A tryptophan and its neighbours: questions for a designed binder

What should a small protein offer a tryptophan that its partner leaves within reach? That residue is the landmark of the site studied here, on an HNH nuclease domain-containing protein from Alphaproteobacteria. Around it lie acidic residues, a few basic ones and some greasy patches, so each binder position faces its own small problem in chemistry.

Target sequence: MGDTEAERAQKVRIGQDRFRVAVMDYWNRTCPFTGVVEPQLLRASHIIPWADCESDQERLNVHNGLLLSSLWDAAFDSGLVTFDDLGNAIASPSLGKSARLALALEKAPPLQLVDEQRSRLAWHRSEIWVAD

Starting binder, 86 residues: MELTEKEKEIAKEAGAMMSYDGGPRYLPVLAKEKDNIIYVLFKKNPDARPPPKKSAVVLRYNADGSDGENKFFDKFSEALKFFLEQ

This is the structural model for those sequences.
């Protein structure tokens, strides 16, 4: 065990906290699909996962984040839901009827996106979303 | 290839960093430190769901933990060559 390991772990935690703060602020501390505002139920979801980012700058980039309630976050992070360039949710064929109802997918409003988010969502559609 | 104890510690730590968003998408294979820069070679985790499309990644960061960068490779052999050349 070394002091270097503890120092690096602390920097990762600091980066995680900074990303969450930025994403919370960007999305007005509210999940755009559910209206949930309780911080305990909100996740700052990486569009391009942390491990797939090319740099720490990308990992901290607010445009690489969506603020989602826990169920939406799990669906997005696992590739069961993604979004098109207009911000409309796209469900994987693998997403069952009960989950679609729980997410209220049919009533999901489109995300309001900027081009930096669209490019990252295109990557998500290609690399994470479960098309079959 | 055998890693030194320091290299094993680096690889374990880097693996934890690369697993931040959940289960590991990449698994550490080799690690080294040169001139206060750490390099870790990863292979894709075949058990990740969905599995990564890239076969390998070389993570580079300063020994103090700053300036993390990833370089992705379509083939593990290319990543290994890049890693050895650093």
């Amino acid at each position: 065990m070394g002091d270097t390991e503890a120092e690096r772990a602390q920097k990762v935690r600091i980066g995680q906290d900074r990303f969450r703060v930025a994403v919370m602020d960007y999305w007005n501390r509210t999940c755009p699909f559910t209206g949930v505002v309780e911080p305990q139920l909100l996740r700052a979801s990486h569009i391009i996962p942390w491990a797939d980012c090319e740099s720490d700058q990308e990992r901290l980039n607010v445009h690489n984040g969506l603020l989602l309630s826990s169920l939406w976050d799990a669906a997005f992070d696992s590739g069961l839901v993604t979004f098109d360039d207009l911000g409309n949710a796209i469900a994987s064929p693998s997403l069952g009827k009960s989950a679609r109802l729980a997410l209220a997918l049919e009533k999901a409003p489109p995300l309001q996106l900027v081009d930096e988010q669209r490019s990252r969502l295109a990557w998500h559609r290609s690399e994470i979303w479960v098309a079959d | 290839m055998e890693l030194t104890e320091k290299e094993k510690e680096i690889a374990k730590e880097a693996g934890a960093m690369m697993s931040y968003d959940g289960g590991p998408r990449y698994l550490p294979v080799l690690a080294k430190e040169k001139d206060n820069i750490i390099y870790v070679l990863f292979k894709k985790n075949p058990d990740a769901r969905p599995p990564p499309k890239k076969s390998a990644v070389v993570l580079r960061y300063n020994a103090d933990g700053s300036d993390g960068e990833n370089k992705f490779f379509d083939k593990f052999s290319e990543a290994l060559k890049f890693f050895l050349e650093q």

The tryptophan is W50 of the target. In the starting model, binder residues M17, M18 and Y20 rest against it, while binder E13 pairs with target R8 and binder R25 with target D52. The structures are predicted, and the binding outcomes are judged from those predicted interfaces; nothing here is measured. Each trial edits the best design so far, called the parent.

Trial 1. Problem: Binder residue 20 sits in a loop beside W50. What happens with the edit Y20M, which trades an aromatic ring for a flexible, greasy chain? Solution: Computed binding goes up sharply, and M20 joins the parent. Both side chains touch target Q16 and W50, so the partners do not change. Perhaps methionine's flexibility lets it settle better there. Nearby, binder D21 gains contact with target H46 and P49, though binder Y26 loses a hydrogen bond to D52.

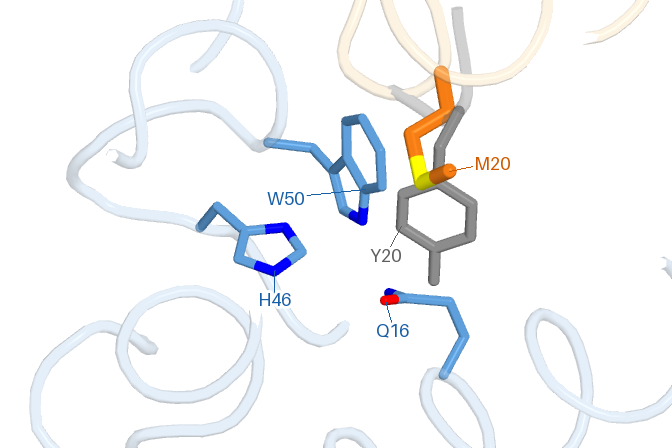
Close-up of Y20M with target residues Q16, H46 and W50; the old side chain is gray, the new one orange and the target blue. Dashes in these pictures mark polar contacts in a single prediction; the text goes by what most predictions agree on, which may be fewer bonds.

Trial 2. Problem: Binder P50 is in a loop at the edge of the interface. Does the larger, greasy leucine of P50L serve better? Solution: Computed binding stays about level, and the parent keeps P50. Proline and leucine both rest on target I128. The extra size seems to find no new partner, which may be why little changes.

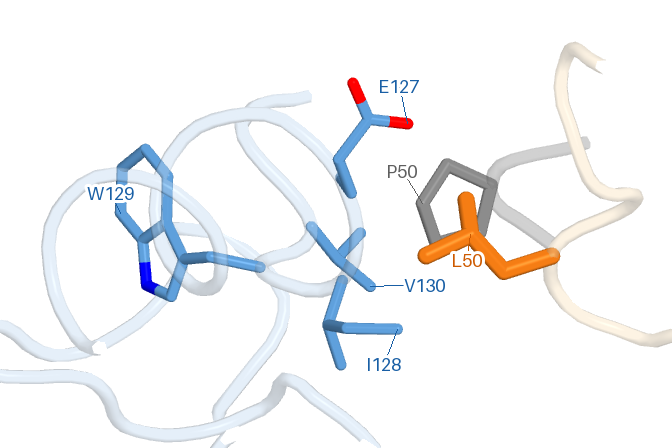
Close-up of P50L with target residues E127, I128, W129 and V130.

Trial 3. Problem: Return to loop position 20, now methionine. Can it carry a negative charge, as in M20E? Solution: Computed binding goes down sharply, so M20 stays. Methionine lies against Q16 and W50; glutamate gives up that packing for a side-chain hydrogen bond to the backbone of W50. Binder D21 also loses its contacts with H46 and P49. A charged group is probably a poor substitute for a greasy one against tryptophan.

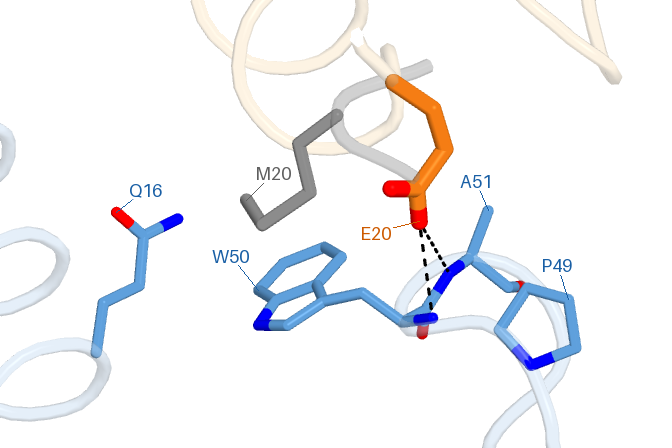
Close-up of M20E with target residues Q16, P49, W50 and A51.

Trial 4. Problem: Binder Y26, on the first strand, lies near an acidic target residue. Would the positive charge of Y26K help? Solution: It does not in the model: computed binding drops steeply, and Y26 is kept. In the parent the tyrosine has only a slight contact with D52. The variant yields no reliable pose, so its new contacts cannot be read. Opposite charges should attract, so the contacts leave this result unexplained.

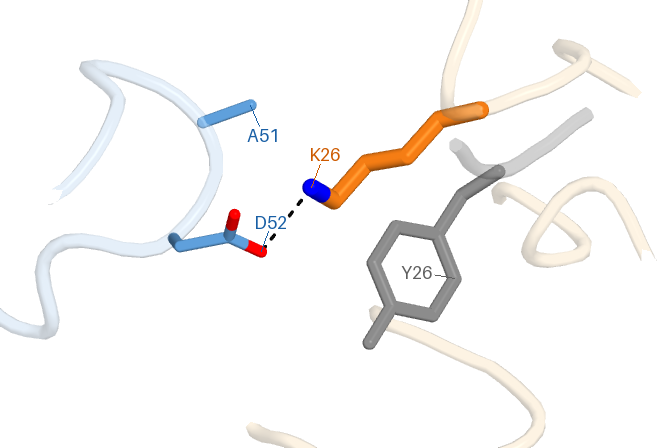
Close-up of Y26K with target residues A51 and D52.

Trial 5. Problem: Two strand residues of the binder change together, I38Q + N70W. One swaps grease for polarity, the other a small polar group for a large aromatic one. What follows? Solution: A sharp fall in computed binding, and the parent stands. There, I38 rests on target R8, while the N70 side chain hydrogen-bonds to the backbone of A51 and C53 and its own backbone pairs with that of E54. The variant has no trustworthy pose. Tryptophan's bulk may be hard to fit at 70, but the trial cannot say which edit does the harm.

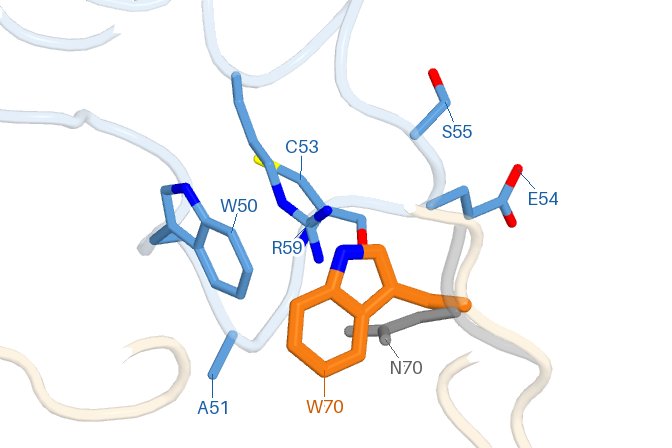
N70W, laid onto the earlier design's pose, with target residues W50, A51, C53, E54, S55 and R59.

Trial 6. Problem: Two loop edits arrive together, R25Q + G65A: one removes a positive charge, the other adds a single methyl group. Can the binder absorb both? Solution: Computed binding again goes down sharply, and neither edit is carried forward. R25 forms a salt bridge with target D52 and touches I128; G65 makes only slight contact with R8, K11 and D56. Neutral glutamine cannot form that salt bridge, a likely part of the loss, though the pose is unreliable and the edits are not separated.

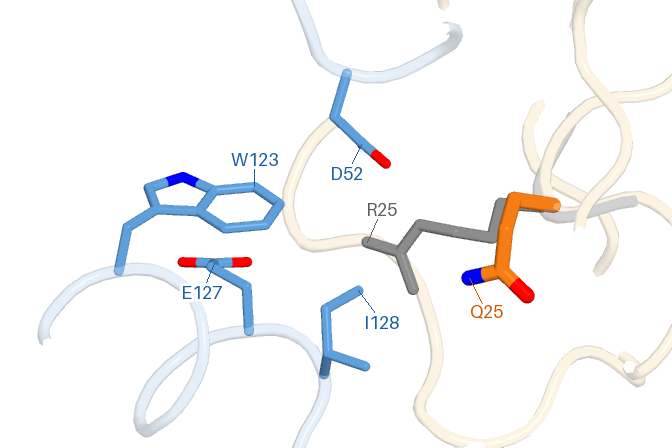
R25Q, laid onto the earlier design's pose, with target residues D52, W123, E127 and I128.

Trial 7. Problem: Strand position 70 again, this time alone. Is the long, charged lysine of N70K welcome? Solution: Computed binding falls far, and N70 remains. Oddly, the modelled contacts look richer. K70 keeps the backbone pairing with E54, its side chain hydrogen-bonds to the backbone of W50 and C53, and it also lies on W50 and A51. The contacts do not explain the drop, a reminder that more touching is not always better.

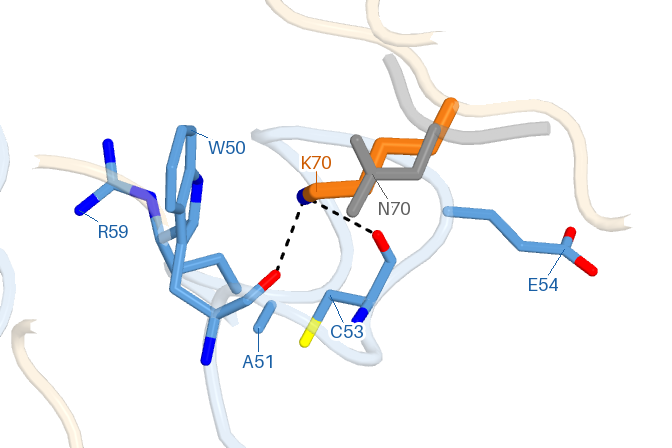
Close-up of N70K with target residues W50, A51, C53, E54 and R59.

Trial 8. Problem: Binder D64 is a loop residue near basic target residues. What if its charge goes, as in D64I? Solution: Computed binding goes down, plainly but not drastically, and D64 stays. The aspartate is only slightly in contact with R8 and K11. Isoleucine's backbone hydrogen-bonds to K11, yet binder E13 loses its packing on R8 and ends up near E5, a like charge. Losing a negative charge beside basic residues may be what costs.

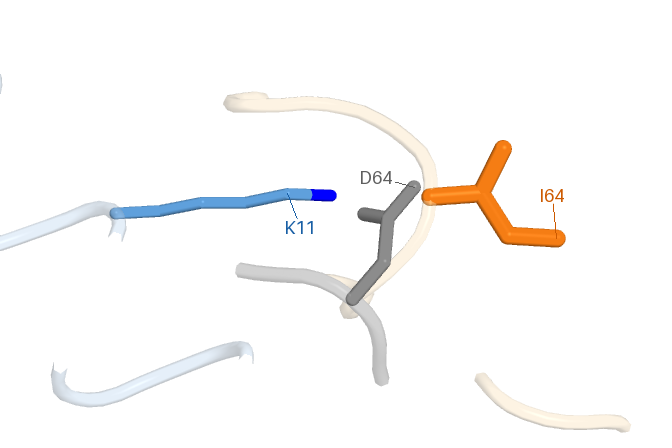
D64I, with the old binder laid onto the new pose, and target residue K11.

Trial 9. Problem: G65A returns with a different companion, N70S, which puts a smaller polar group on the strand. How does the pair fare? Solution: Computed binding goes up clearly, and A65 and S70 both enter the parent. A65 now packs against target R8. S70 keeps the backbone pairing with E54, touches that residue and hydrogen-bonds to R59, while N70's bonds to the backbone of A51 and C53 disappear. A small polar residue probably suits this strand, but the gain belongs to the pair.

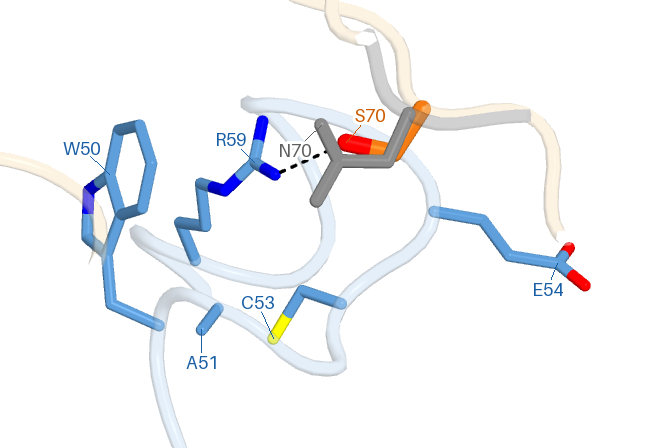
Close-up of N70S with target residues W50, A51, C53, E54 and R59.

Trial 10. Problem: Lysine has been tried at strand position 26. Would a greasy residue do, as in Y26L? Solution: Computed binding drops sharply, and Y26 holds its place. The tyrosine only grazes A51 and D52, and the variant gives no dependable pose. Neither leucine nor lysine has an aromatic ring, so the ring may matter more than its few contacts suggest.

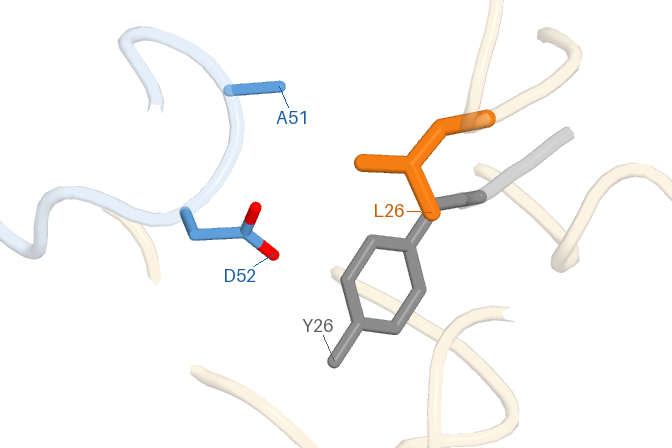
Close-up of Y26L with target residues A51 and D52.

Trial 11. Problem: Binder G68 has no side chain and sits in a loop whose backbone pairs with target D56. What does a long positive one add, in G68K? Solution: Computed binding goes up clearly, and K68 becomes part of the parent. The backbone bonds to D56 survive, with another to R59. The new side chain lies on W50 and D56 and forms a salt bridge with D56. Opposite charges meeting there is the likely reason.

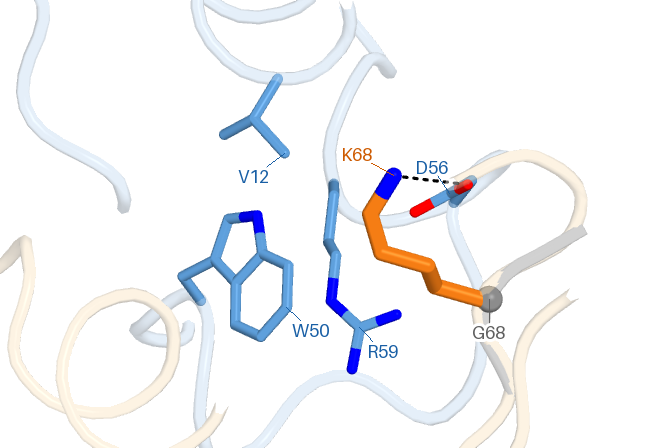
Close-up of G68K with target residues V12, W50, D56 and R59.

Trial 12. Problem: Leucine was tried in the loop at 50. What about a bulky aromatic, P50F? Solution: Computed binding goes down, and P50 stays. Phenylalanine leaves I128 for target S78 and V130; binder R25 also loses I128, and binder L59 loses W50. The ring may simply be too large to keep the proline's place.

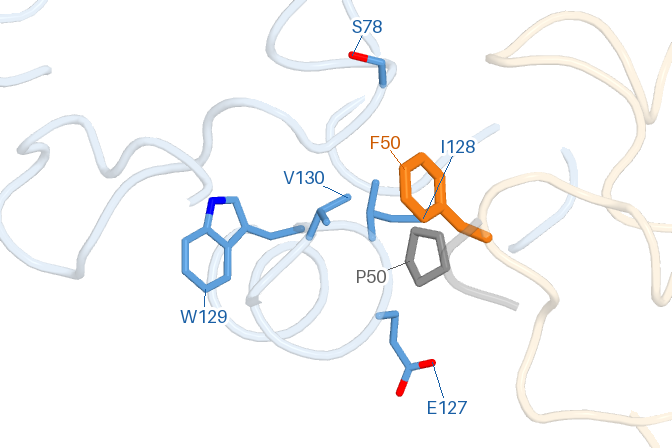
Close-up of P50F with target residues S78, E127, I128, W129 and V130.

Trial 13. Problem: Binder D21 is a loop residue beside H46. Does D21E, the same charge on a longer arm, matter? Solution: Hardly: computed binding is about unchanged, and the parent keeps D21. Aspartate hydrogen-bonds to H46 and to the backbone of W50, and touches P49. Glutamate keeps H46, gains Q16 and gives up the other two. With the charge preserved, gains and losses may roughly cancel.

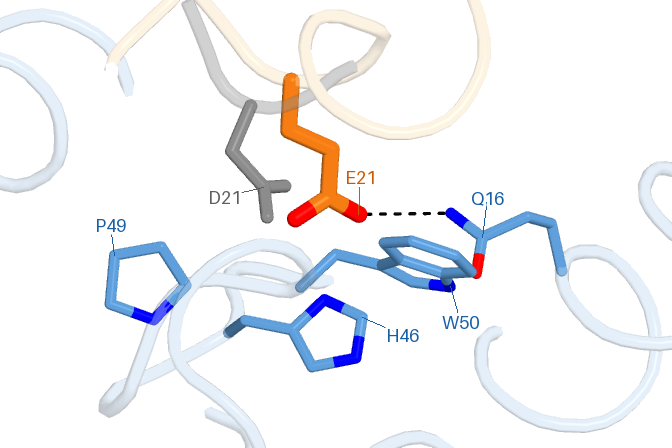
Close-up of D21E with target residues Q16, H46, P49 and W50.

Trial 14. Problem: Is it the length of K68 or its charge that counts in this loop? K68Q keeps much of the length and removes the charge. Solution: Computed binding falls sharply, and K68 remains. Glutamine still packs on W50 and D56, and the backbone bonds to D56 and R59 persist. Only the salt bridge with D56 is missing, so the charge is the likeliest explanation.

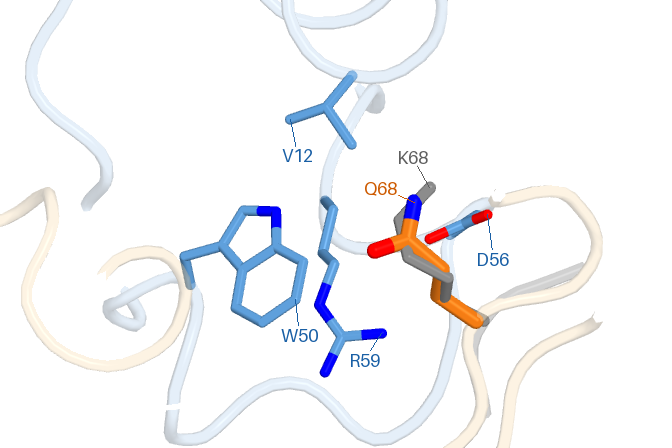
Close-up of K68Q with target residues V12, W50, D56 and R59.

Trial 15. Problem: D21E comes back with a second loop edit, K53D, which reverses a charge. Does the pair hold? Solution: No; computed binding goes down sharply, and the parent is unchanged. K53 forms a salt bridge with target E127 and hydrogen-bonds to S126. Since D21E alone made little difference, suspicion falls on K53D, which would set negative against negative, or on the combination. The pose is too uncertain to settle it.

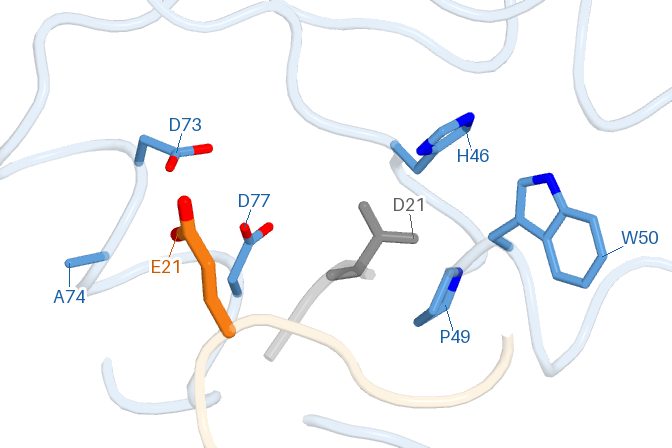
D21E, laid onto the earlier design's pose, with target residues H46, P49, W50, D73, A74 and D77.

Trial 16. Problem: P50M + F72W places a flexible greasy chain in the loop and a larger aromatic on the strand. Is bigger better? Solution: Computed binding goes down, and both originals stay. M50 keeps I128 and adds V130; W72 touches D52, C53 and E54, just as F72 does. Binder K53 loses its hydrogen bond to S126, but the contacts explain little, and the two edits cannot be told apart.

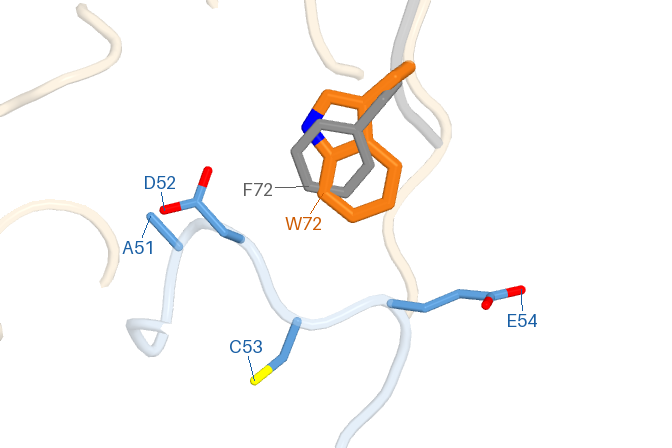
Close-up of F72W with target residues A51, D52, C53 and E54.

The best design is therefore the parent from trial 11, carrying Y20M + G65A + N70S + G68K. Its computed binding is far above the start.

Final sequence: MELTEKEKEIAKEAGAMMSMDGGPRYLPVLAKEKDNIIYVLFKKNPDARPPPKKSAVVLRYNADASDKESKFFDKFSEALKFFLEQ

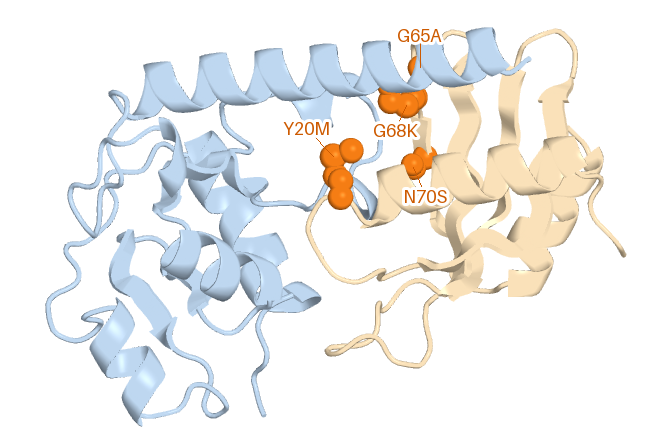
The whole final complex, target pale blue and binder pale orange, with the side chains that differ from the start as orange spheres.

What, then, does this target want? The predictions favor a greasy, flexible residue at binder position 20 against W50, and no negative charge there. They favor lysine at 68, facing D56; neutral glutamine loses much. At 26 they favor tyrosine over lysine or leucine, for reasons the contacts only hint at. Position 21 accepts either acid near H46, and at 64 aspartate outperforms isoleucine close to K11. At 70 a small polar residue looks best: lysine fails alone, while serine's success and tryptophan's failure each came with another edit. Positive charges at 25, facing D52, and 53, facing E127, are probably worth keeping, though their losses also came in pairs. At 50, proline is sufficient; leucine adds nothing, phenylalanine hurts, and methionine was tried only alongside another edit. Above all, the predictions favor matching charge and size to each neighbour over merely collecting contacts.